Nanobody design against a bacterial methylated-DNA--protein-cysteine methyltransferase

The surface this nanobody covers is made up of one face of a helix, the loops on either side of it, a spot on a second helix and the target's C-terminal tail. It offers a mixture of hydrophobic side chains, charged groups and exposed backbone. The target is a bacterial methylated-DNA--protein-cysteine methyltransferase, a protein that repairs alkylated DNA. Every structure and binding outcome described here is computed, and none has been measured.

Target sequence: MTHYYDLIASPFGPMLAVVDAAGALTQLHFNPSPKTYARLGDAQADAKRLAEVRHQLGQFLAGTRTVFELPLAPEGSAFQQQVWQRLLAIPYGETRSYGELARELGDPNLSRAVGRANGSNPIALIVPCHRVIGADGSLTGYAGGLPLKQALLAFEREHRPGPQGLLAF

Starting nanobody: QGQLVESGGGLVQPGGSLRLSCADAGSTGTILMMAWYRQAPGKERELVARIDDLGSTAYADFVKGRFTISRDNAKSTLYLQMNSLKPEDTAMYYCARRELSNGRIRIYWGQGTRVTVSA

Computed backbone of the complex, before any changes:
Amino acid sequence: MTHYYDLIASPFGPMLAVVDAAGALTQLHFNPSPKTYARLGDAQADAKRLAEVRHQLGQFLAGTRTVFELPLAPEGSAFQQQVWQRLLAIPYGETRSYGELARELGDPNLSRAVGRANGSNPIALIVPCHRVIGADGSLTGYAGGLPLKQALLAFEREHRPGPQGLLAF
Amino acid sequence: QGQLVESGGGLVQPGGSLRLSCADAGSTGTILMMAWYRQAPGKERELVARIDDLGSTAYADFVKGRFTISRDNAKSTLYLQMNSLKPEDTAMYYCARRELSNGRIRIYWGQGTRVTVSA
Repeated sequence: MTHYYDLIASPFGPMLAVVDAAGALTQLHFNPSPKTYARLGDAQADAKRLAEVRHQLGQFLAGTRTVFELPLAPEGSAFQQQVWQRLLAIPYGETRSYGELARELGDPNLSRAVGRANGSNPIALIVPCHRVIGADGSLTGYAGGLPLKQALLAFEREHRPGPQGLLAF
Repeated sequence: QGQLVESGGGLVQPGGSLRLSCADAGSTGTILMMAWYRQAPGKERELVARIDDLGSTAYADFVKGRFTISRDNAKSTLYLQMNSLKPEDTAMYYCARRELSNGRIRIYWGQGTRVTVSA
């Protein structure tokens, strides 16, 4: 099936967004490398098909959107899909530990596997793998690098809706 | 689809109680979170309480233990039990649902129910 992509500017570096033929987002990568582009295969550049993705990313990066309402179709194992769905439940401006997610999936011994699935997330930002940290508050890892993870978390703290200390949805 | 309808608002004296209900006319997806928001005259809409799909709850600081959010999955109904009501709680109260359906996250809002707390 044909995929389509666009490169979208951001304060955190360019983002490569990829949708399938039905328009569902399959990938989002910060600061794509030549290797990232090589993995696109026959995908075609098409900014028009990515227009709604670009629009919502723009709102998020301006601090006016906290929840994405985009069709998502990340490819992965059943376990990866379970982890990524748990990530989608983490509210804007909040974090969870790998252990907390493992317990939510029914087995506290899954923390390392959760970490691997979190790191394999193909849709950065929108599936919020940056919101998962160590129980001690350490950032541990991020596909886009720890400075980017720290910047994203700081951005969300600064732009939380309402006065500081209010809940986010 | 997935219409949210609030009820249970009304006029109550300070110190009184109300129970708000939010009937969910049937989500076709996975409910990630439900919430109660409120908007007082001249103020921005603010989150009162939320409950996630595993039953974990959180409350705004101003609640101070007076309100309880709960959900009855069999009846597809969200509740907000409000006790020890104060004039400051006077607002329009809204139900919200965040769901994942066919790979898409959607937020649905109800029309609101009015709560007035006055002597």

Residues are numbered sequentially along each chain, without an antibody numbering scheme. In the starting model, the target's terminal Phe169 lies among binder Met33, Ala35, Tyr37, Ala96, Arg98 and Ile107. The binder's CDR3 runs along the target loop from Val67 to Leu72, while binder Leu32, Leu100 and Ile105 meet target Leu88 on the helix. In CDR2, binder Arg50 and Asp53 form salt bridges with target Glu94 and Arg86, respectively. Each variant is compared with the baseline, meaning the best design up to that point.

The replacement I105V, in CDR3, gives higher predicted affinity and becomes the baseline. Valine keeps the contact that isoleucine makes with target Leu88, despite being a carbon smaller. Nearby, binder Arg98 gains a hydrogen bond to the backbone of target Ala89, and the backbone of binder Ile107 gains one to target Glu69. A reasonable inference is that the smaller side chain lets CDR3 settle more comfortably against the target.

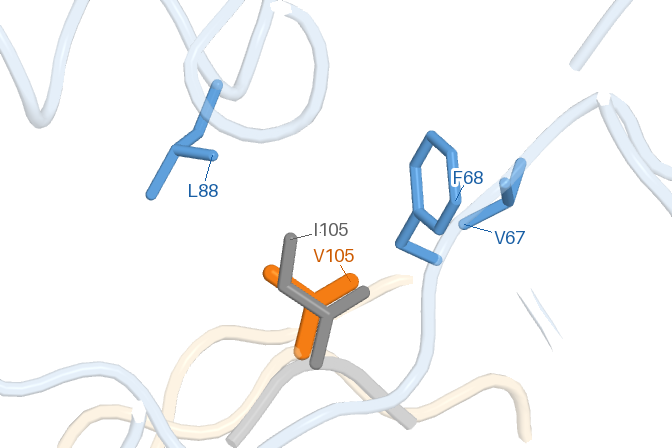
I105V is shown with the old side chain in gray, the new one in orange, and target Val67, Phe68 and Leu88 in blue. These views use one predicted model apiece and draw its polar contacts as dashes; the text goes by what most predictions agree on, which may be fewer bonds.

With R50K in CDR2, predicted affinity is far lower. In the baseline, binder Arg50 rests against target Pro91, pairs with Glu94 and hydrogen-bonds to the backbone of Ala168, although it also lies near the like charge of target Arg96. The lysine variant cannot be placed reliably on the target, so its contacts are unknown. Since lysine retains the positive charge, the loss suggests a need for arginine's broad guanidinium group, which can engage a loop and the tail at once. Arg50 stays.

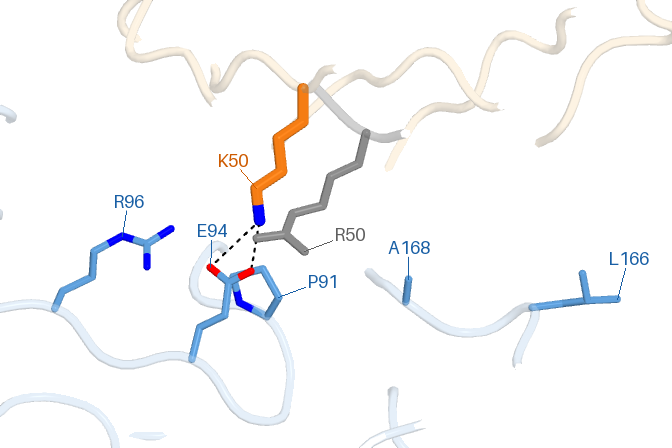
R50K is shown with target Pro91, Glu94, Arg96 and Ala168.

R106A, in CDR3, leaves predicted affinity about the same. Both arginine and alanine only graze target Glu69, and a new contact between binder Arg50 and target Leu167 brings no evident benefit. The long, charged side chain seems to contribute little here, even with an acidic target residue nearby. The replacement is not carried forward.

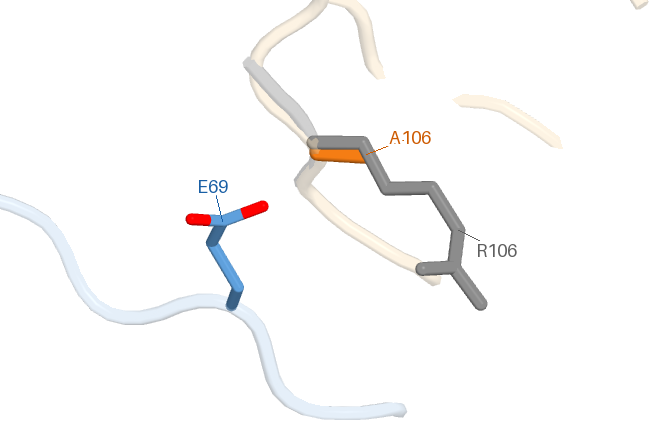
R106A is shown beside target Glu69.

A variant combining A58W in CDR2 with G103K and I107Y in CDR3 has much lower predicted affinity and is set aside. Before the change, binder Ala58 has no consistent target contact, Gly103 shares a backbone hydrogen bond with target Leu72, and binder Ile107 lies against target Val67, Glu69 and Phe169. No dependable bound arrangement emerges afterward. All three replacements add bulk, and tyrosine could crowd the space between the target's loop and tail, but their effects cannot be separated.

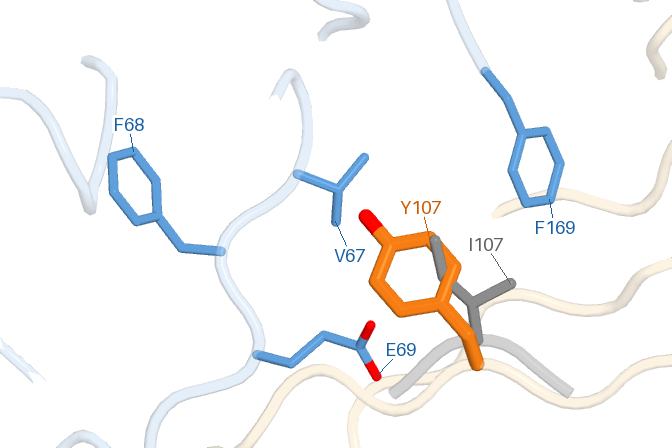
I107Y is shown with target Val67, Phe68, Glu69 and Phe169, with the variant laid onto the earlier design's pose.

Predicted affinity is essentially unchanged by M34N in CDR1. Methionine and asparagine each make only marginal contact with target Phe169, which may be why exchanging a hydrophobic side chain for a polar one matters so little. Binder Arg98 loses its hydrogen bond to the backbone of target Ala89, suggesting that this bond alone is not decisive. The baseline keeps Met34.

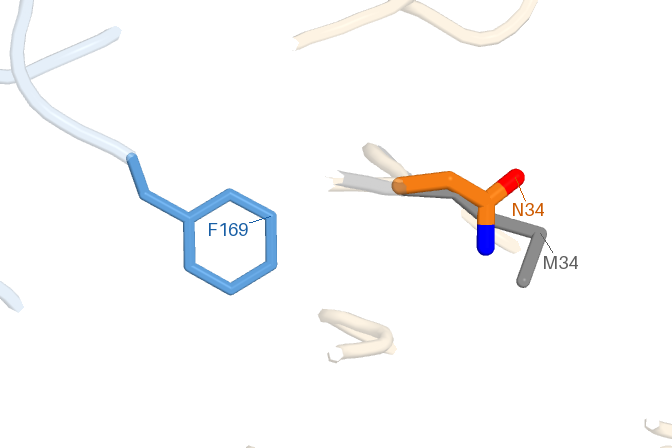
M34N is shown near target Phe169.

Making A35M in CDR1 together with A96L and R104L in CDR3 sends predicted affinity far lower. In the baseline, the two binder alanines sit directly against target Phe169, and binder Arg104 lies along target Leu70 and Pro71. The variant's position on the target is uncertain. Larger side chains at 35 and 96 may fill the room that the phenyl ring needs, though the loss of the arginine could also contribute. None of these replacements is kept.

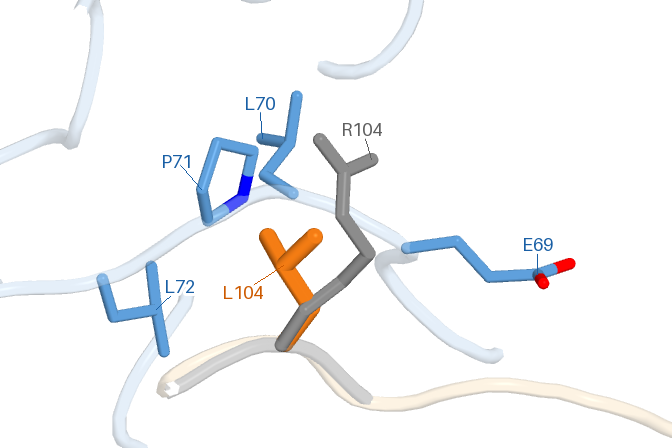
R104L is shown with target Glu69, Leu70, Pro71 and Leu72, with the variant overlaid on the earlier design's pose.

V105M, in CDR3, yields lower predicted affinity. Where valine touches target Leu88, methionine also reaches target Phe68 and Leu72 and forms a backbone hydrogen bond with Leu70. Elsewhere, however, binder Met33 loses contact with target Pro91, and binder Ile107 loses contact with target Phe169. The longer side chain appears to gain local contact at the expense of the wider fit, in line with the earlier preference for valine over isoleucine. Val105 remains in the baseline.

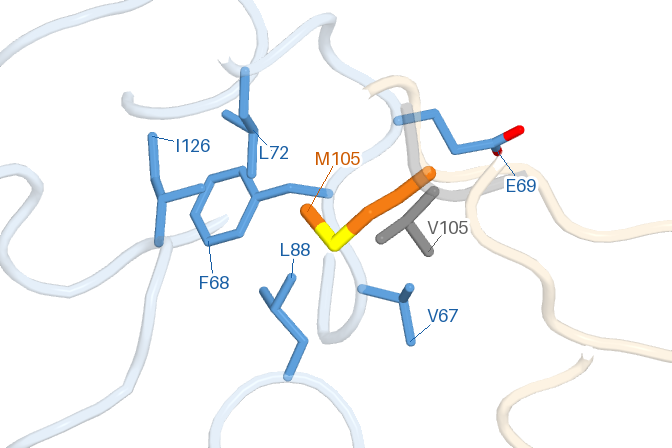
V105M is shown among target Val67, Phe68, Glu69, Leu72, Leu88 and Ile126.

For the variant carrying R50Y in CDR2 and R98Y and R106K in CDR3, predicted affinity is much lower, and the baseline stands. It gives up binder Arg50, the partner of target Glu94 and Ala168, along with binder Arg98, which lies against target Val67 and Phe169 and hydrogen-bonds to the backbone of Ala89. There is no trustworthy model of the new contacts. The earlier single replacements make position 50 a likelier cause than position 106, while the effect of tyrosine at 98 remains unresolved.

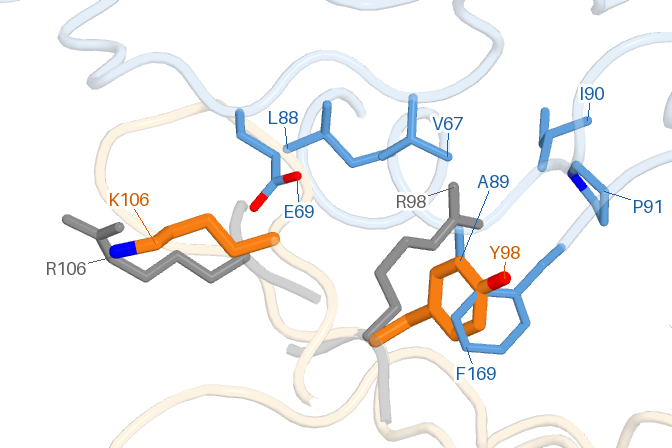
R98Y and R106K are shown on the earlier design's pose, with target Val67, Glu69, Leu88, Ala89 and Phe169.

Predicted affinity is lower with I107R in CDR3. Like isoleucine, arginine contacts target Val67 and Phe169 and keeps the backbone hydrogen bond to Glu69, and it adds a salt bridge with that glutamate. Meanwhile, binder Arg50 and Arg98 lose their hydrogen bonds to the backbones of target Ala168 and Ala89. A salt bridge must repay the cost of stripping water from its charges, and this one apparently does not make up for losing a branched hydrophobic side chain and disturbing other contacts. Ile107 is retained.

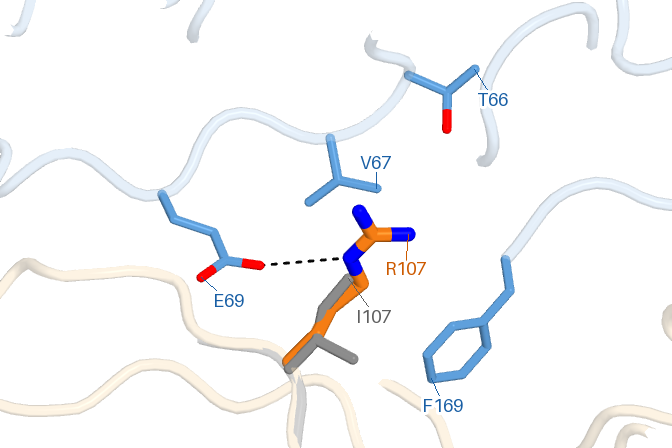
I107R is shown with target Thr66, Val67, Glu69 and Phe169.

Three CDR2 replacements together, R50E, D53L and Y59W, leave predicted affinity far lower and are not adopted. Binder Tyr59 has no persistent target contact in the baseline, but binder Arg50 and Asp53 pair with target Glu94 and Arg86. The variant has no well-defined binding position. In the old arrangement, glutamate at 50 would face a like charge and leucine at 53 could form no salt bridge. Lost charge complementarity is therefore a plausible explanation, although no single replacement can be assigned the blame.

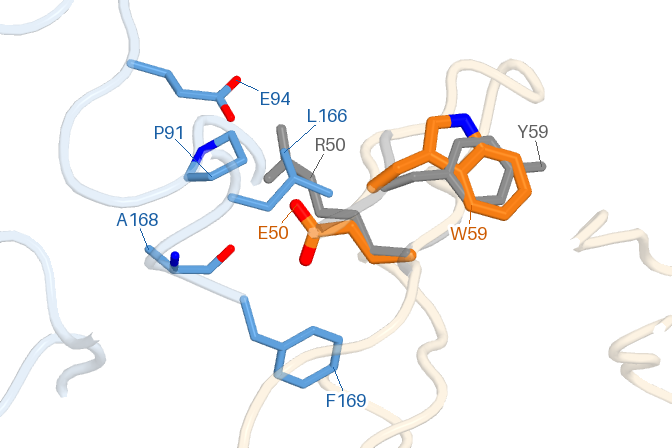
R50E and Y59W are shown on the earlier design's pose, with target Pro91, Glu94, Leu166, Ala168 and Phe169.

Combining L32F in CDR1 with G103W and V105T in CDR3 makes predicted affinity far higher, and all three enter the baseline. Binder Trp103 preserves glycine's backbone hydrogen bond with target Leu72 and spreads its side chain across target Leu72, Pro74, Gln81, Trp84, Gln85 and Leu88. A broad indole ring is well suited to covering this surface between loop and helix. Binder Phe32 touches target Leu88 and Ala89, as leucine does, while binder Thr105 gives up the Leu88 contact and only brushes target Val67, Phe68 and Glu69. Binder Arg98 also comes to rest against target Ala89, and binder Met33 loses target Pro91. The contacts point to the tryptophan, but this variant alone cannot apportion the gain.

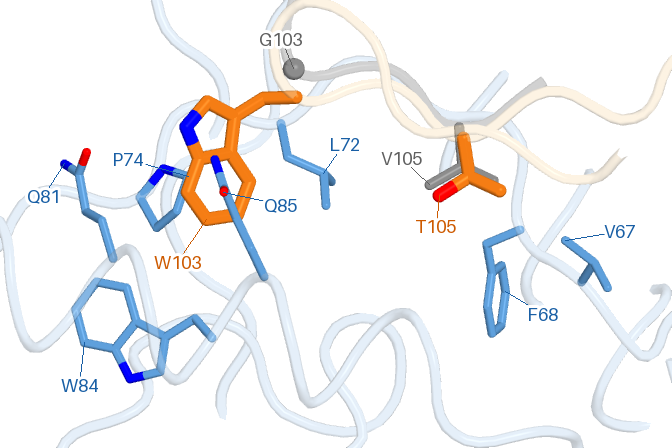
G103W and V105T are shown with target Val67, Phe68, Leu72, Pro74, Gln81, Trp84 and Gln85.

The reversal W103G, with Phe32 and Thr105 left in place, gives far lower predicted affinity. Glycine still makes the backbone hydrogen bond with target Leu72, but the ring's contacts across the loop and helix disappear. Binder Thr105 gains a hydrogen bond to the backbone of target Phe68, and binder Arg98 no longer rests against target Ala89. This single replacement isolates Trp103 as a major contributor, most likely through the surface its ring buries. It does not establish whether the other two replacements help. Trp103 stays.

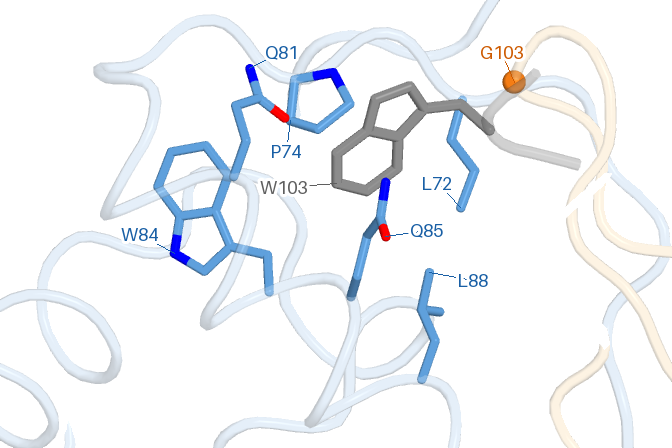
W103G is shown with target Leu72, Pro74, Gln81, Trp84, Gln85 and Leu88.

When D53N in CDR2 accompanies R97K and W103P in CDR3, predicted affinity is much lower, and the baseline is unchanged. The modelled complex is too uncertain to supply new contacts. Proline lacks both the indole ring and a backbone NH, so it could compromise the coverage of the target helix as well as the pairing with target Leu72. Asparagine removes the charge that binder Asp53 presents to target Arg86, whereas binder Arg97 has only a glancing contact with target Phe169 to lose. Removing the tryptophan could be enough to explain the result, leaving the other two replacements unjudged.

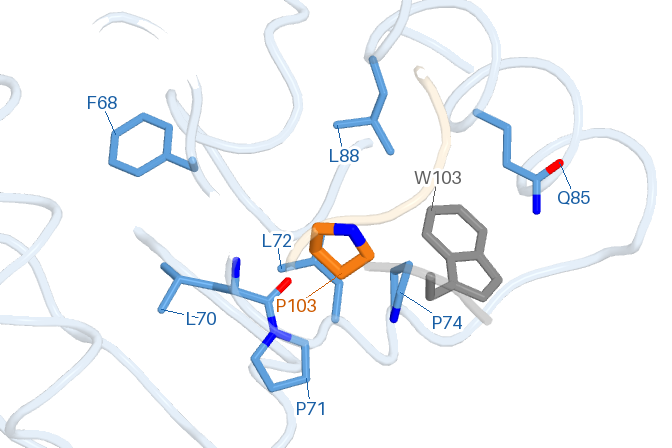
W103P is shown on the earlier design's pose, with target Leu70, Pro71, Leu72, Pro74, Gln85 and Leu88.

L54E, in CDR2, leaves predicted affinity roughly level. Both side chains lie against target Glu104, and the new glutamate brings a like charge close to it. The contacts do not explain why this carries no clear penalty, though exposure to water might soften the repulsion. The baseline keeps Leu54.

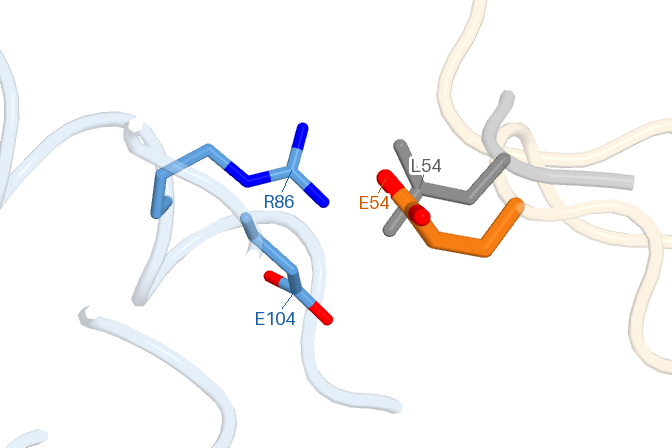
L54E is shown with target Arg86 and Glu104.

With F32Y, M33I and M34D together in CDR1, predicted affinity is lower. Binder Tyr32 keeps the contacts with target Leu88 and Ala89 and adds a hydrogen bond to the backbone of Gln85. Binder Ile33 retains target Phe169 and picks up Pro91, while binder Asp34 loses methionine's faint contact with Phe169. Elsewhere, binder Ile107 gains contact with target Glu69, and binder Leu47 loses target Ala168. The contacts offer no clear reason for the decline. Position 34 usually points into a nanobody's core, where a charge could be more disruptive than the neutral asparagine tolerated earlier, but that explanation is untested. The variant is not kept.

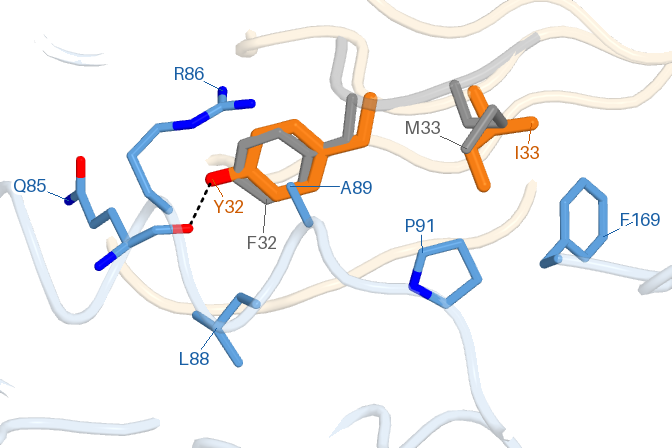
F32Y and M33I are shown with target Gln85, Arg86, Leu88, Ala89, Pro91 and Phe169.

The best design overall differs from the start by L32F, G103W and I105T, the last reached by way of valine. Its predicted affinity is far higher than that of the starting nanobody, and its interface is modelled with confidence.

Final nanobody: QGQLVESGGGLVQPGGSLRLSCADAGSTGTIFMMAWYRQAPGKERELVARIDDLGSTAYADFVKGRFTISRDNAKSTLYLQMNSLKPEDTAMYYCARRELSNWRTRIYWGQGTRVTVSA

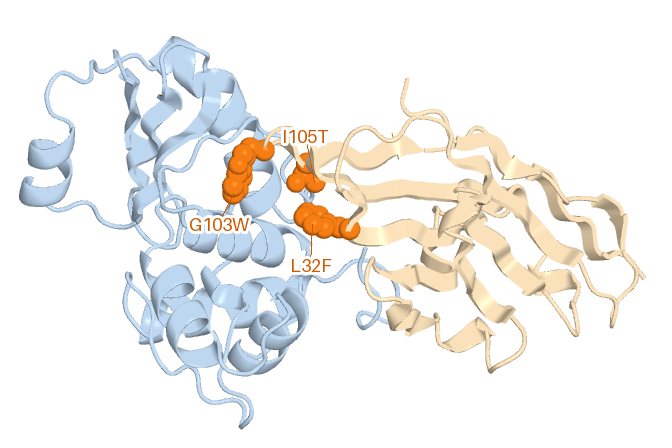
The whole final complex is shown with the target in pale blue, the binder in pale orange, and the side chains that differ from the start as orange spheres.

The predictions favor, most clearly, a large aromatic side chain at binder position 103, where tryptophan covers the target surface from Leu72 and Pro74 to Trp84 and Leu88 while keeping its backbone bond to Leu72. They also favor arginine at binder position 50, linking target Glu94 to the backbone of Ala168, and hydrophobic isoleucine at 107, against target Val67 and Phe169. Binder position 105 does best with a compact side chain: valine outperforms isoleucine and methionine, and threonine is compatible with the best design.

The rest of the favored interface is supported by modelled contacts rather than isolated replacements. Binder Phe32 and Leu100 provide hydrophobic cover for target Leu88. Binder Met33, Tyr37, Arg98 and the small Ala35 and Ala96 surround target Phe169, with Arg98 also bonding to the backbone of the target helix. Binder Leu47 meets the tail, Arg104 follows the loop at target Leu70 and Pro71, and binder Asp53 supplies a negative charge opposite target Arg86. Binder positions 34, 54 and 106 each tolerate the single replacement tried there, without gain.

The predictions argue against removing the ring at binder position 103, substituting even lysine at 50, lengthening 105 or placing arginine at 107, and more tentatively against crowding the space around target Phe169 or putting a charge at binder position 34. An added hydrogen bond or salt bridge does not by itself signal higher predicted affinity on this surface, so each local gain needs to be weighed against any loosening of the binder's hold on the target's tail.